# Designing a minibinder against an ArsR family regulator

The starting design is a helical minibinder of 88 residues, modelled against an ArsR family transcriptional regulator from Jannaschia faecimaris, or possibly one domain of that protein. All structures and binding effects described here are computed, and none of the binders has been made or measured.

Target sequence: MQVLRLLAEPERHFGHQWSADAVEFGVCMTMITEELGVAQPTASKHLDILKQAGFITVRRHQKRSYCKRDEQAITNYLNWLQQELSLQSES

Starting design: SPEFERRVERVAAAFERAARRARSSRSRSGLRRLKRAVREFASGSISLQRFARRSGAILFELDPEDRDDALEILAFFVPVIKEHRRAQ

The binder meets the target mainly through helices 3 and 4. From helix 3, Leu59 and Phe60 rest against target Leu78, while Arg53 lies on target Leu85. In helix 4, Asp66 and Asp69 form salt bridges with target Arg5, and Asp68 forms one with target Arg69. Binder Glu72 reaches toward the target's N-terminus, and binder Leu71 and Ala75 meet target Phe55.

Each step tests a mutation of the binder against the reference, meaning the best design so far.

## Step 1. Phe76Val

Phe76Val is predicted to be beneficial. In helix 4, the phenylalanine ring lies against target His46 and Ile49, whereas the smaller valine only grazes them. Since less contact gives a better result, the ring may be too bulky for this spot. Val76 enters the reference.

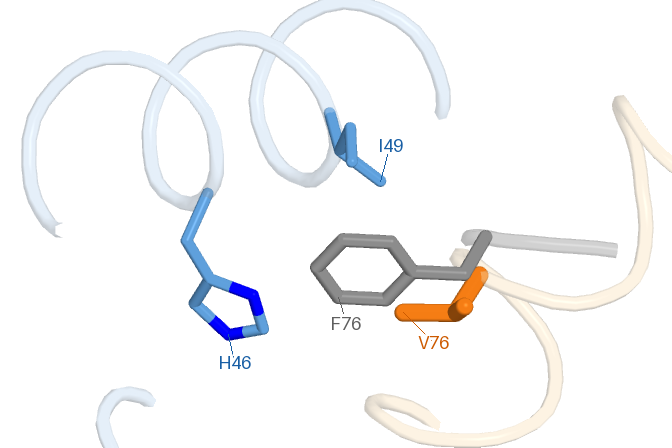
Phe76Val beside target His46 and Ile49, with the old side chain in gray, the new one in orange and target residues in blue. The close-ups each come from a single predicted structure, whose polar contacts are dashed; the discussion ignores those that don't recur across predictions.

## Step 2. Gln49Arg

With Gln49Arg, predicted binding is essentially unchanged. The glutamine, in helix 3, touches target Gln88, while the arginine finds no lasting partner. That contact appears to contribute little, and the reference keeps Gln49.

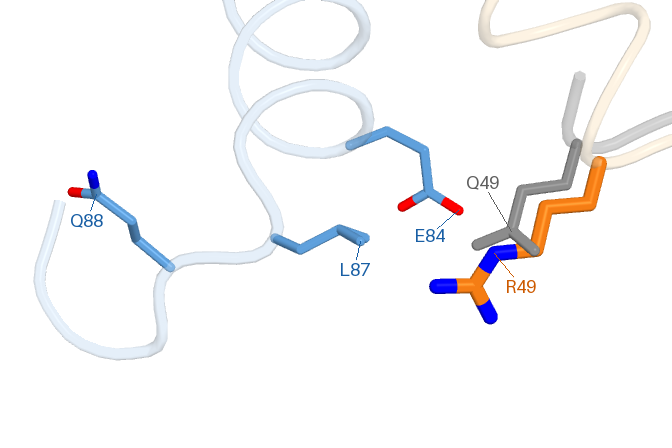
Gln49Arg with target Glu84, Leu87 and Gln88.

## Step 3. Asp69His

Asp69His is computed to be strongly unfavorable. The aspartate in helix 4 pairs with target Arg5, and with histidine the binder has no reliably modelled placement. A bulkier, largely uncharged ring is probably a poor substitute for a carboxylate facing arginine. Asp69 stays.

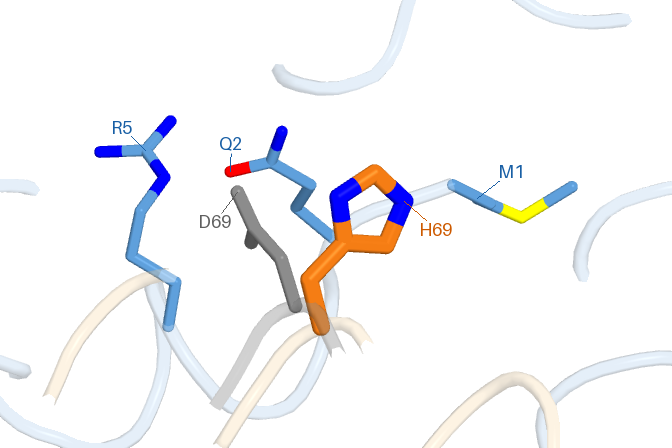
Asp69His with target Met1, Gln2 and Arg5.

## Step 4. Glu72Leu

The calculation strongly disfavors Glu72Leu. The glutamate in helix 4 nestles among target Gln2, Val3, Leu4, His46 and Leu50, hydrogen bonding to His46 and to the backbone of Val3 and Leu4. With leucine, the binder's position becomes uncertain. The site has hydrophobic walls, but its polar groups likely need an acceptor that leucine cannot supply. The mutation is discarded.

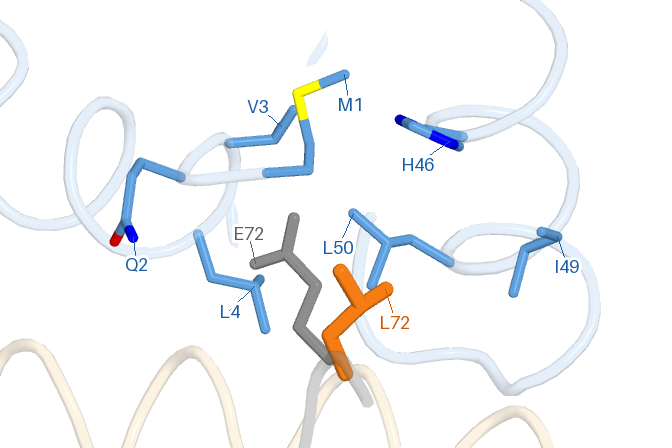
Glu72Leu with target Gln2, Val3, Leu4, His46 and Leu50.

## Step 5. Asp68Asn

Predicted binding is greatly reduced by Asp68Asn. This helix 4 residue still touches target Leu4 and now also meets target Arg5, but its salt bridge with target Arg69 becomes a hydrogen bond. These modest changes do not by themselves explain so large a loss. The reference retains Asp68.

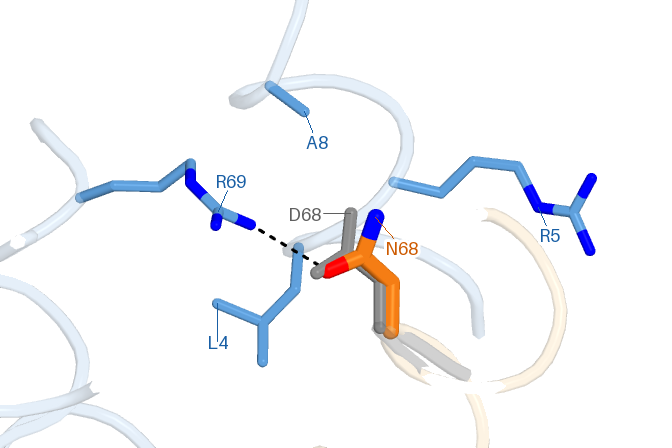
Asp68Asn with target Leu4, Arg5, Ala8 and Arg69.

## Step 6. Leu59Gln

Leu59Gln is predicted to be highly deleterious. The leucine in helix 3 makes a hydrophobic contact with target Leu78, whereas glutamine merely brushes target Tyr77, Leu78 and Leu81. The likely cost is lost packing, together with a polar amide placed against a largely nonpolar surface. Leu59 is kept.

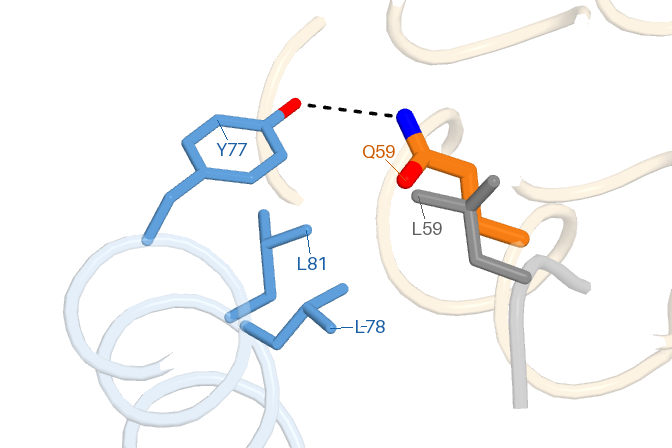
Leu59Gln with target Tyr77, Leu78 and Leu81.

## Step 7. Arg53Ile

Arg53Ile is computed to be unfavorable. Like the arginine, the isoleucine in helix 3 lies against target Leu85, and it also reaches target Gln88, so the contacts do not explain the decline. One possibility is that a long, flexible side chain with a charged tip suits this site better than a branched hydrophobic one. Arg53 remains.

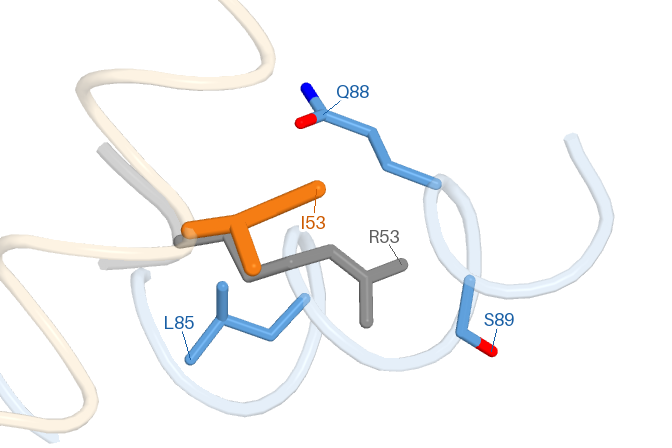
Arg53Ile with target Leu85, Gln88 and Ser89.

## Step 8. Ser55Glu

Ser55Glu is favored by the calculation. The serine in helix 3 makes no consistent contact with the target. Glutamate reaches far enough to hydrogen bond with target Tyr77 and lie against target Leu81. The gain plausibly draws on both parts of the side chain, the carboxylate as an acceptor and the methylene groups as a packing surface. Glu55 joins Val76 in the reference.

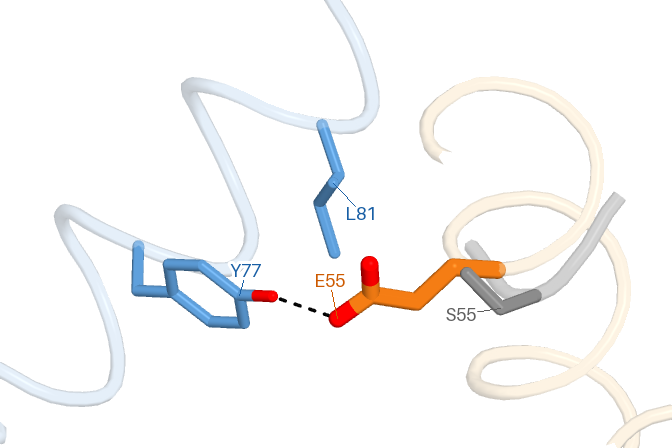
Ser55Glu with target Tyr77 and Leu81.

## Step 9. Glu72Met

For Glu72Met, predicted binding is sharply reduced. As with leucine, the calculation cannot place the binder with confidence. Methionine is unbranched and flexible, yet it cannot reproduce the glutamate's hydrogen bonds to the target backbone and His46. Together, the two substitutions suggest that hydrophobic filling is not enough here. Glu72 is retained.

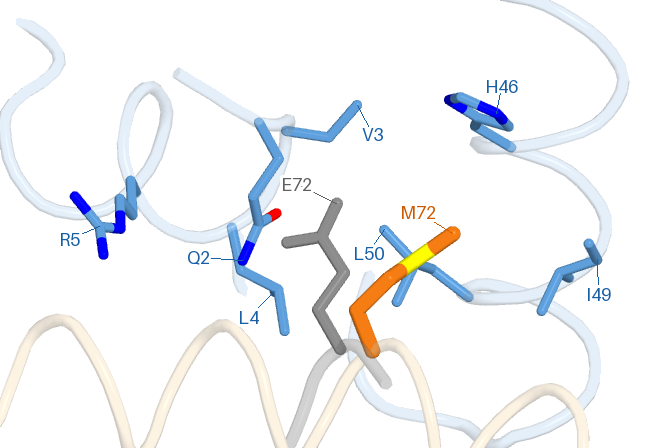
Glu72Met with target Val3, Leu4, His46 and Leu50.

## Step 10. Ser24Arg

Predicted binding is improved by Ser24Arg. Neither residue at this loop position engages the target steadily. Elsewhere, binder Val78 in helix 4 comes to rest against target Ala53, Phe55 and Tyr77. The effect may be indirect, perhaps through a shift in how the binder sits, but the contacts do not establish a cause. The reference now carries Arg24, Glu55 and Val76.

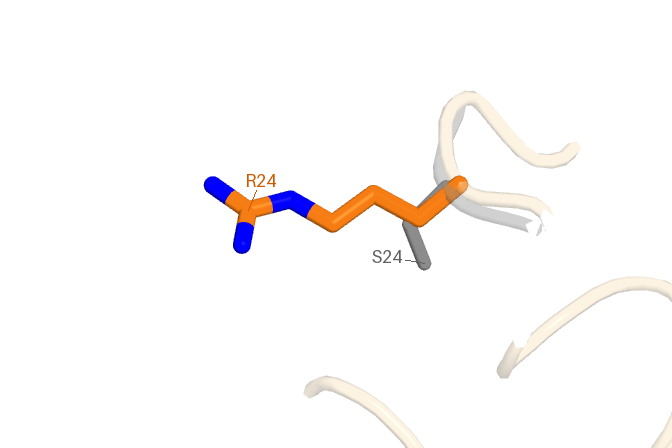
Ser24Arg, with no target residue near enough to be drawn.

## Step 11. Glu65Asp

Glu65Asp is predicted to be neutral. The shorter acid in helix 4 keeps its contact with target Arg5 and adds a salt bridge to it, while binder Arg21 loses touch with target Gln2. Binder Asp66 and Asp69 already pair with that arginine, so a further partner may have little to offer. Glu65 stays.

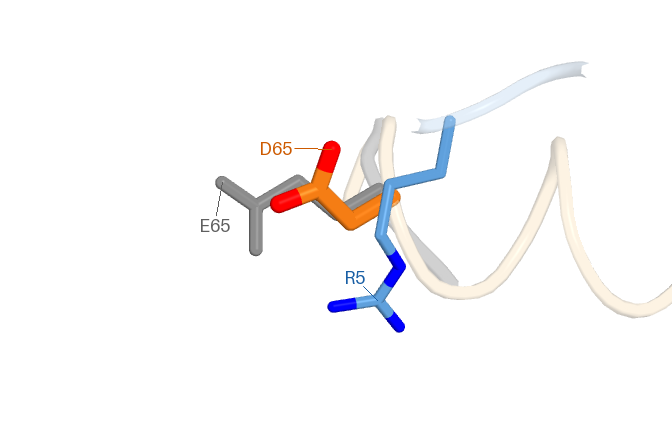
Glu65Asp beside target Arg5.

## Step 12. Asp66Ser

Asp66Ser is strongly disfavored by the calculation. The aspartate in helix 4 forms a salt bridge with target Arg5, which serine scarcely reaches. New contacts appear elsewhere, from binder Leu48 and Ala52 to target Trp80 and from binder Ala52 to target Glu84, but they evidently do not compensate. As at binder position 69, losing an acid that faces this arginine seems costly. Asp66 is kept.

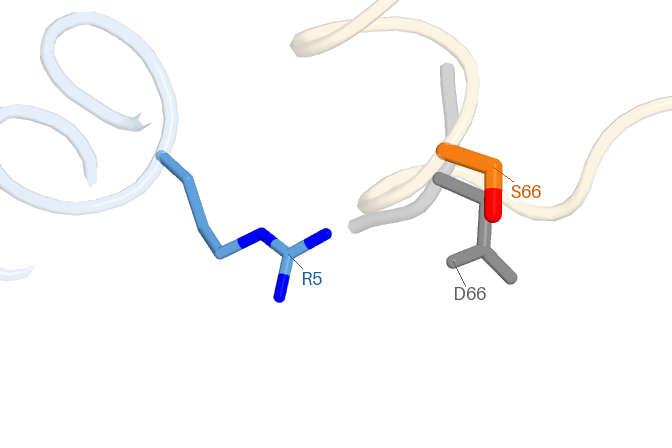
Asp66Ser beside target Arg5.

## Step 13. Glu5Arg

The calculation is indifferent to Glu5Arg. This binder position, in helix 1, has no stable target contact with either charge, which fits the lack of effect. Binder Arg21 now lies near the similarly charged target Arg5, with no apparent net penalty. The reference is unchanged.

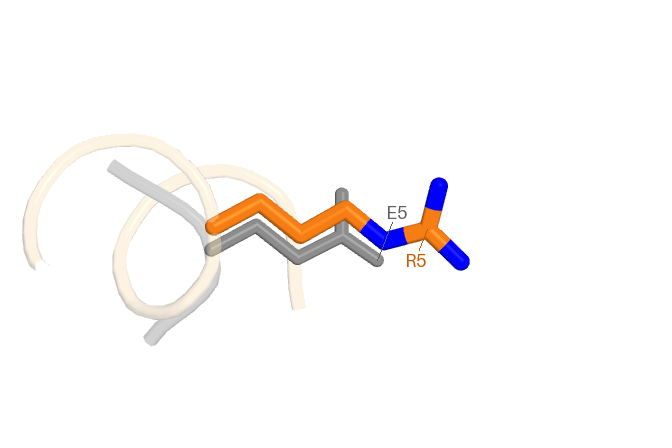
Glu5Arg, with no target residue within drawing range.

## Step 14. Lys82Arg

Lys82Arg leaves predicted binding about the same. Both side chains extend from helix 4 to hydrogen bond with the backbone of target Ala53, so either long, basic donor appears to serve. Binder Arg21 again approaches target Arg5. Lys82 remains in the reference.

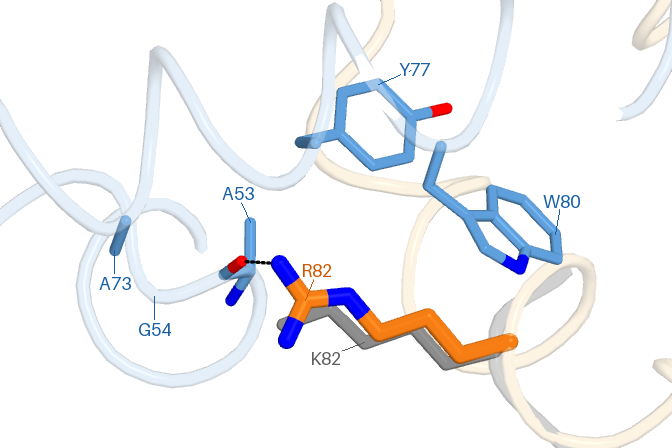
Lys82Arg with target Ala53, Gly54, Tyr77 and Trp80.

## Step 15. Arg21Thr

Arg21Thr is computed to be neither favorable nor unfavorable. Threonine in helix 1 gives up the arginine's contact with target Gln2, while binder Leu48 and Ala52 meet target Trp80, and Ala52 also meets target Glu84. These changes may offset each other, or each may matter little. The mutation is not adopted.

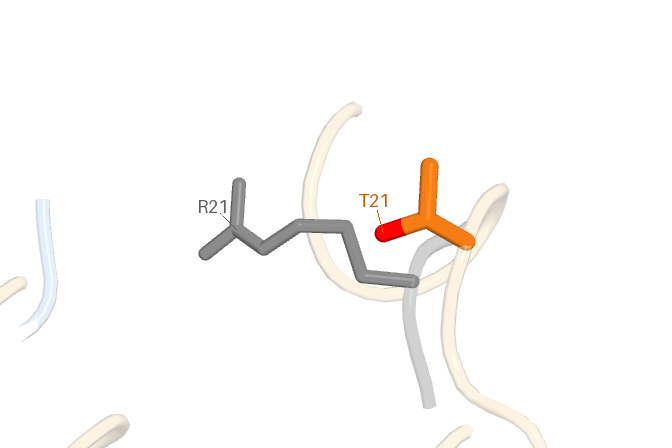
Arg21Thr, with the old binder laid onto the new pose and no target residue close enough to show.

## Step 16. Asp68Ser

With Asp68Ser, predicted binding is roughly unchanged. Serine touches target Leu4 and Arg5 and trades the salt bridge with target Arg69 for a hydrogen bond. Binder Asp69 gains a hydrogen bond to target Gln2, and binder Arg67 leaves target Leu78.

Asparagine makes the same local contacts in step 5 and fares far worse, so loss of charge alone cannot explain that result. The smaller serine may be easier to accommodate, or the new bond from Asp69 may compensate. The reference keeps Asp68.

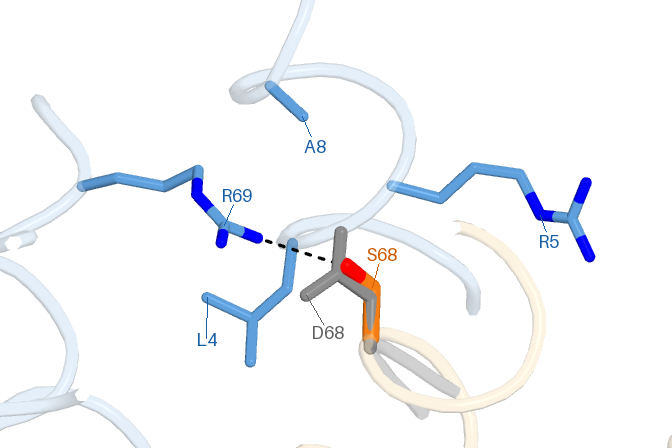
Asp68Ser with target Leu4, Arg5, Ala8 and Arg69.

## Step 17. Pro79Ser

The effect of Pro79Ser is predicted to be neutral. The proline in helix 4 only skims target Gln52, whereas serine sits against target Ile49. Binder Arg21 nears target Arg5, and binder Val78 loses its contacts with target Ala53, Phe55 and Tyr77. That this brings no net cost is a reason for caution in crediting Val78 with the gain in step 10. Pro79 stays.

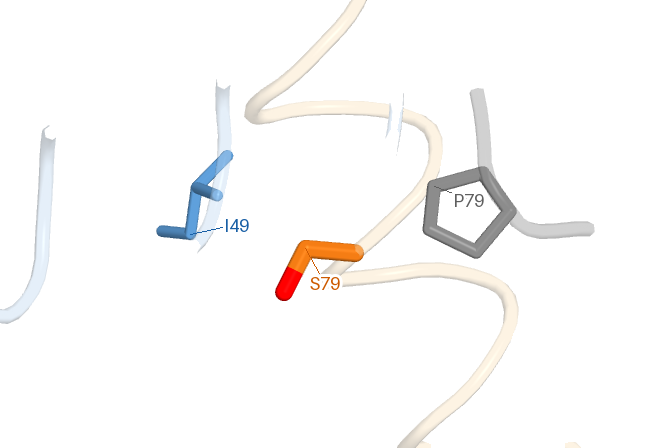
Pro79Ser beside target Ile49, with the old binder laid onto the new pose.

## The final design

The best design overall is Ser24Arg + Ser55Glu + Phe76Val. Its predicted binding is greatly improved over the start, and its interface is modelled with confidence.

Final sequence: SPEFERRVERVAAAFERAARRARRSRSRSGLRRLKRAVREFASGSISLQRFARREGAILFELDPEDRDDALEILAVFVPVIKEHRRAQ

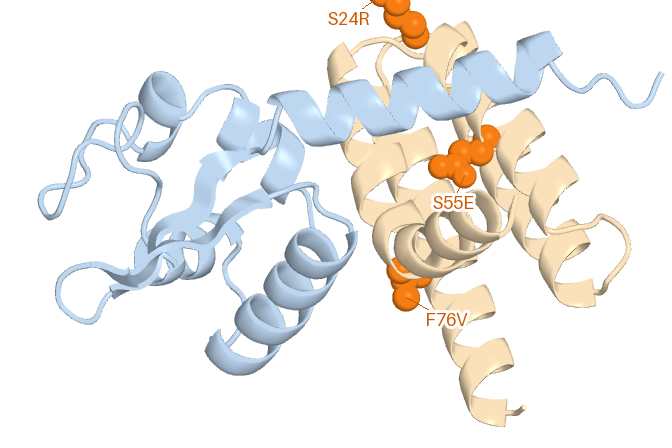
The final complex, with the target in pale blue, the binder in pale orange and the side chains that differ from the start as orange spheres.

## What the target wants from a binder

Around the target's N-terminus, the predictions favor acidic side chains. Binder Glu72 hydrogen bonds to target His46 and the backbone of Val3 and Leu4, while binder Asp66 and Asp69 pair with target Arg5. Binder position 68, facing target Arg69, accepts aspartate or serine.

At target Leu78 they favor a hydrophobic partner, binder Leu59, with binder Glu55 nearby to reach target Tyr77 and Leu81. Binder Leu71 and Ala75 cover target Phe55, and binder Phe60 adds packing, although these positions are untested. The calculation prefers valine to phenylalanine at binder position 76, arginine to isoleucine at 53 and, for unclear reasons, arginine to serine at 24. Binder positions 5, 21, 49, 65, 79 and 82 tolerate the substitutions tried.

The predictions argue most strongly against replacing binder Glu72 with a hydrophobic residue, removing the acid at 66 or 69, placing asparagine at 68, or putting a polar side chain in place of Leu59.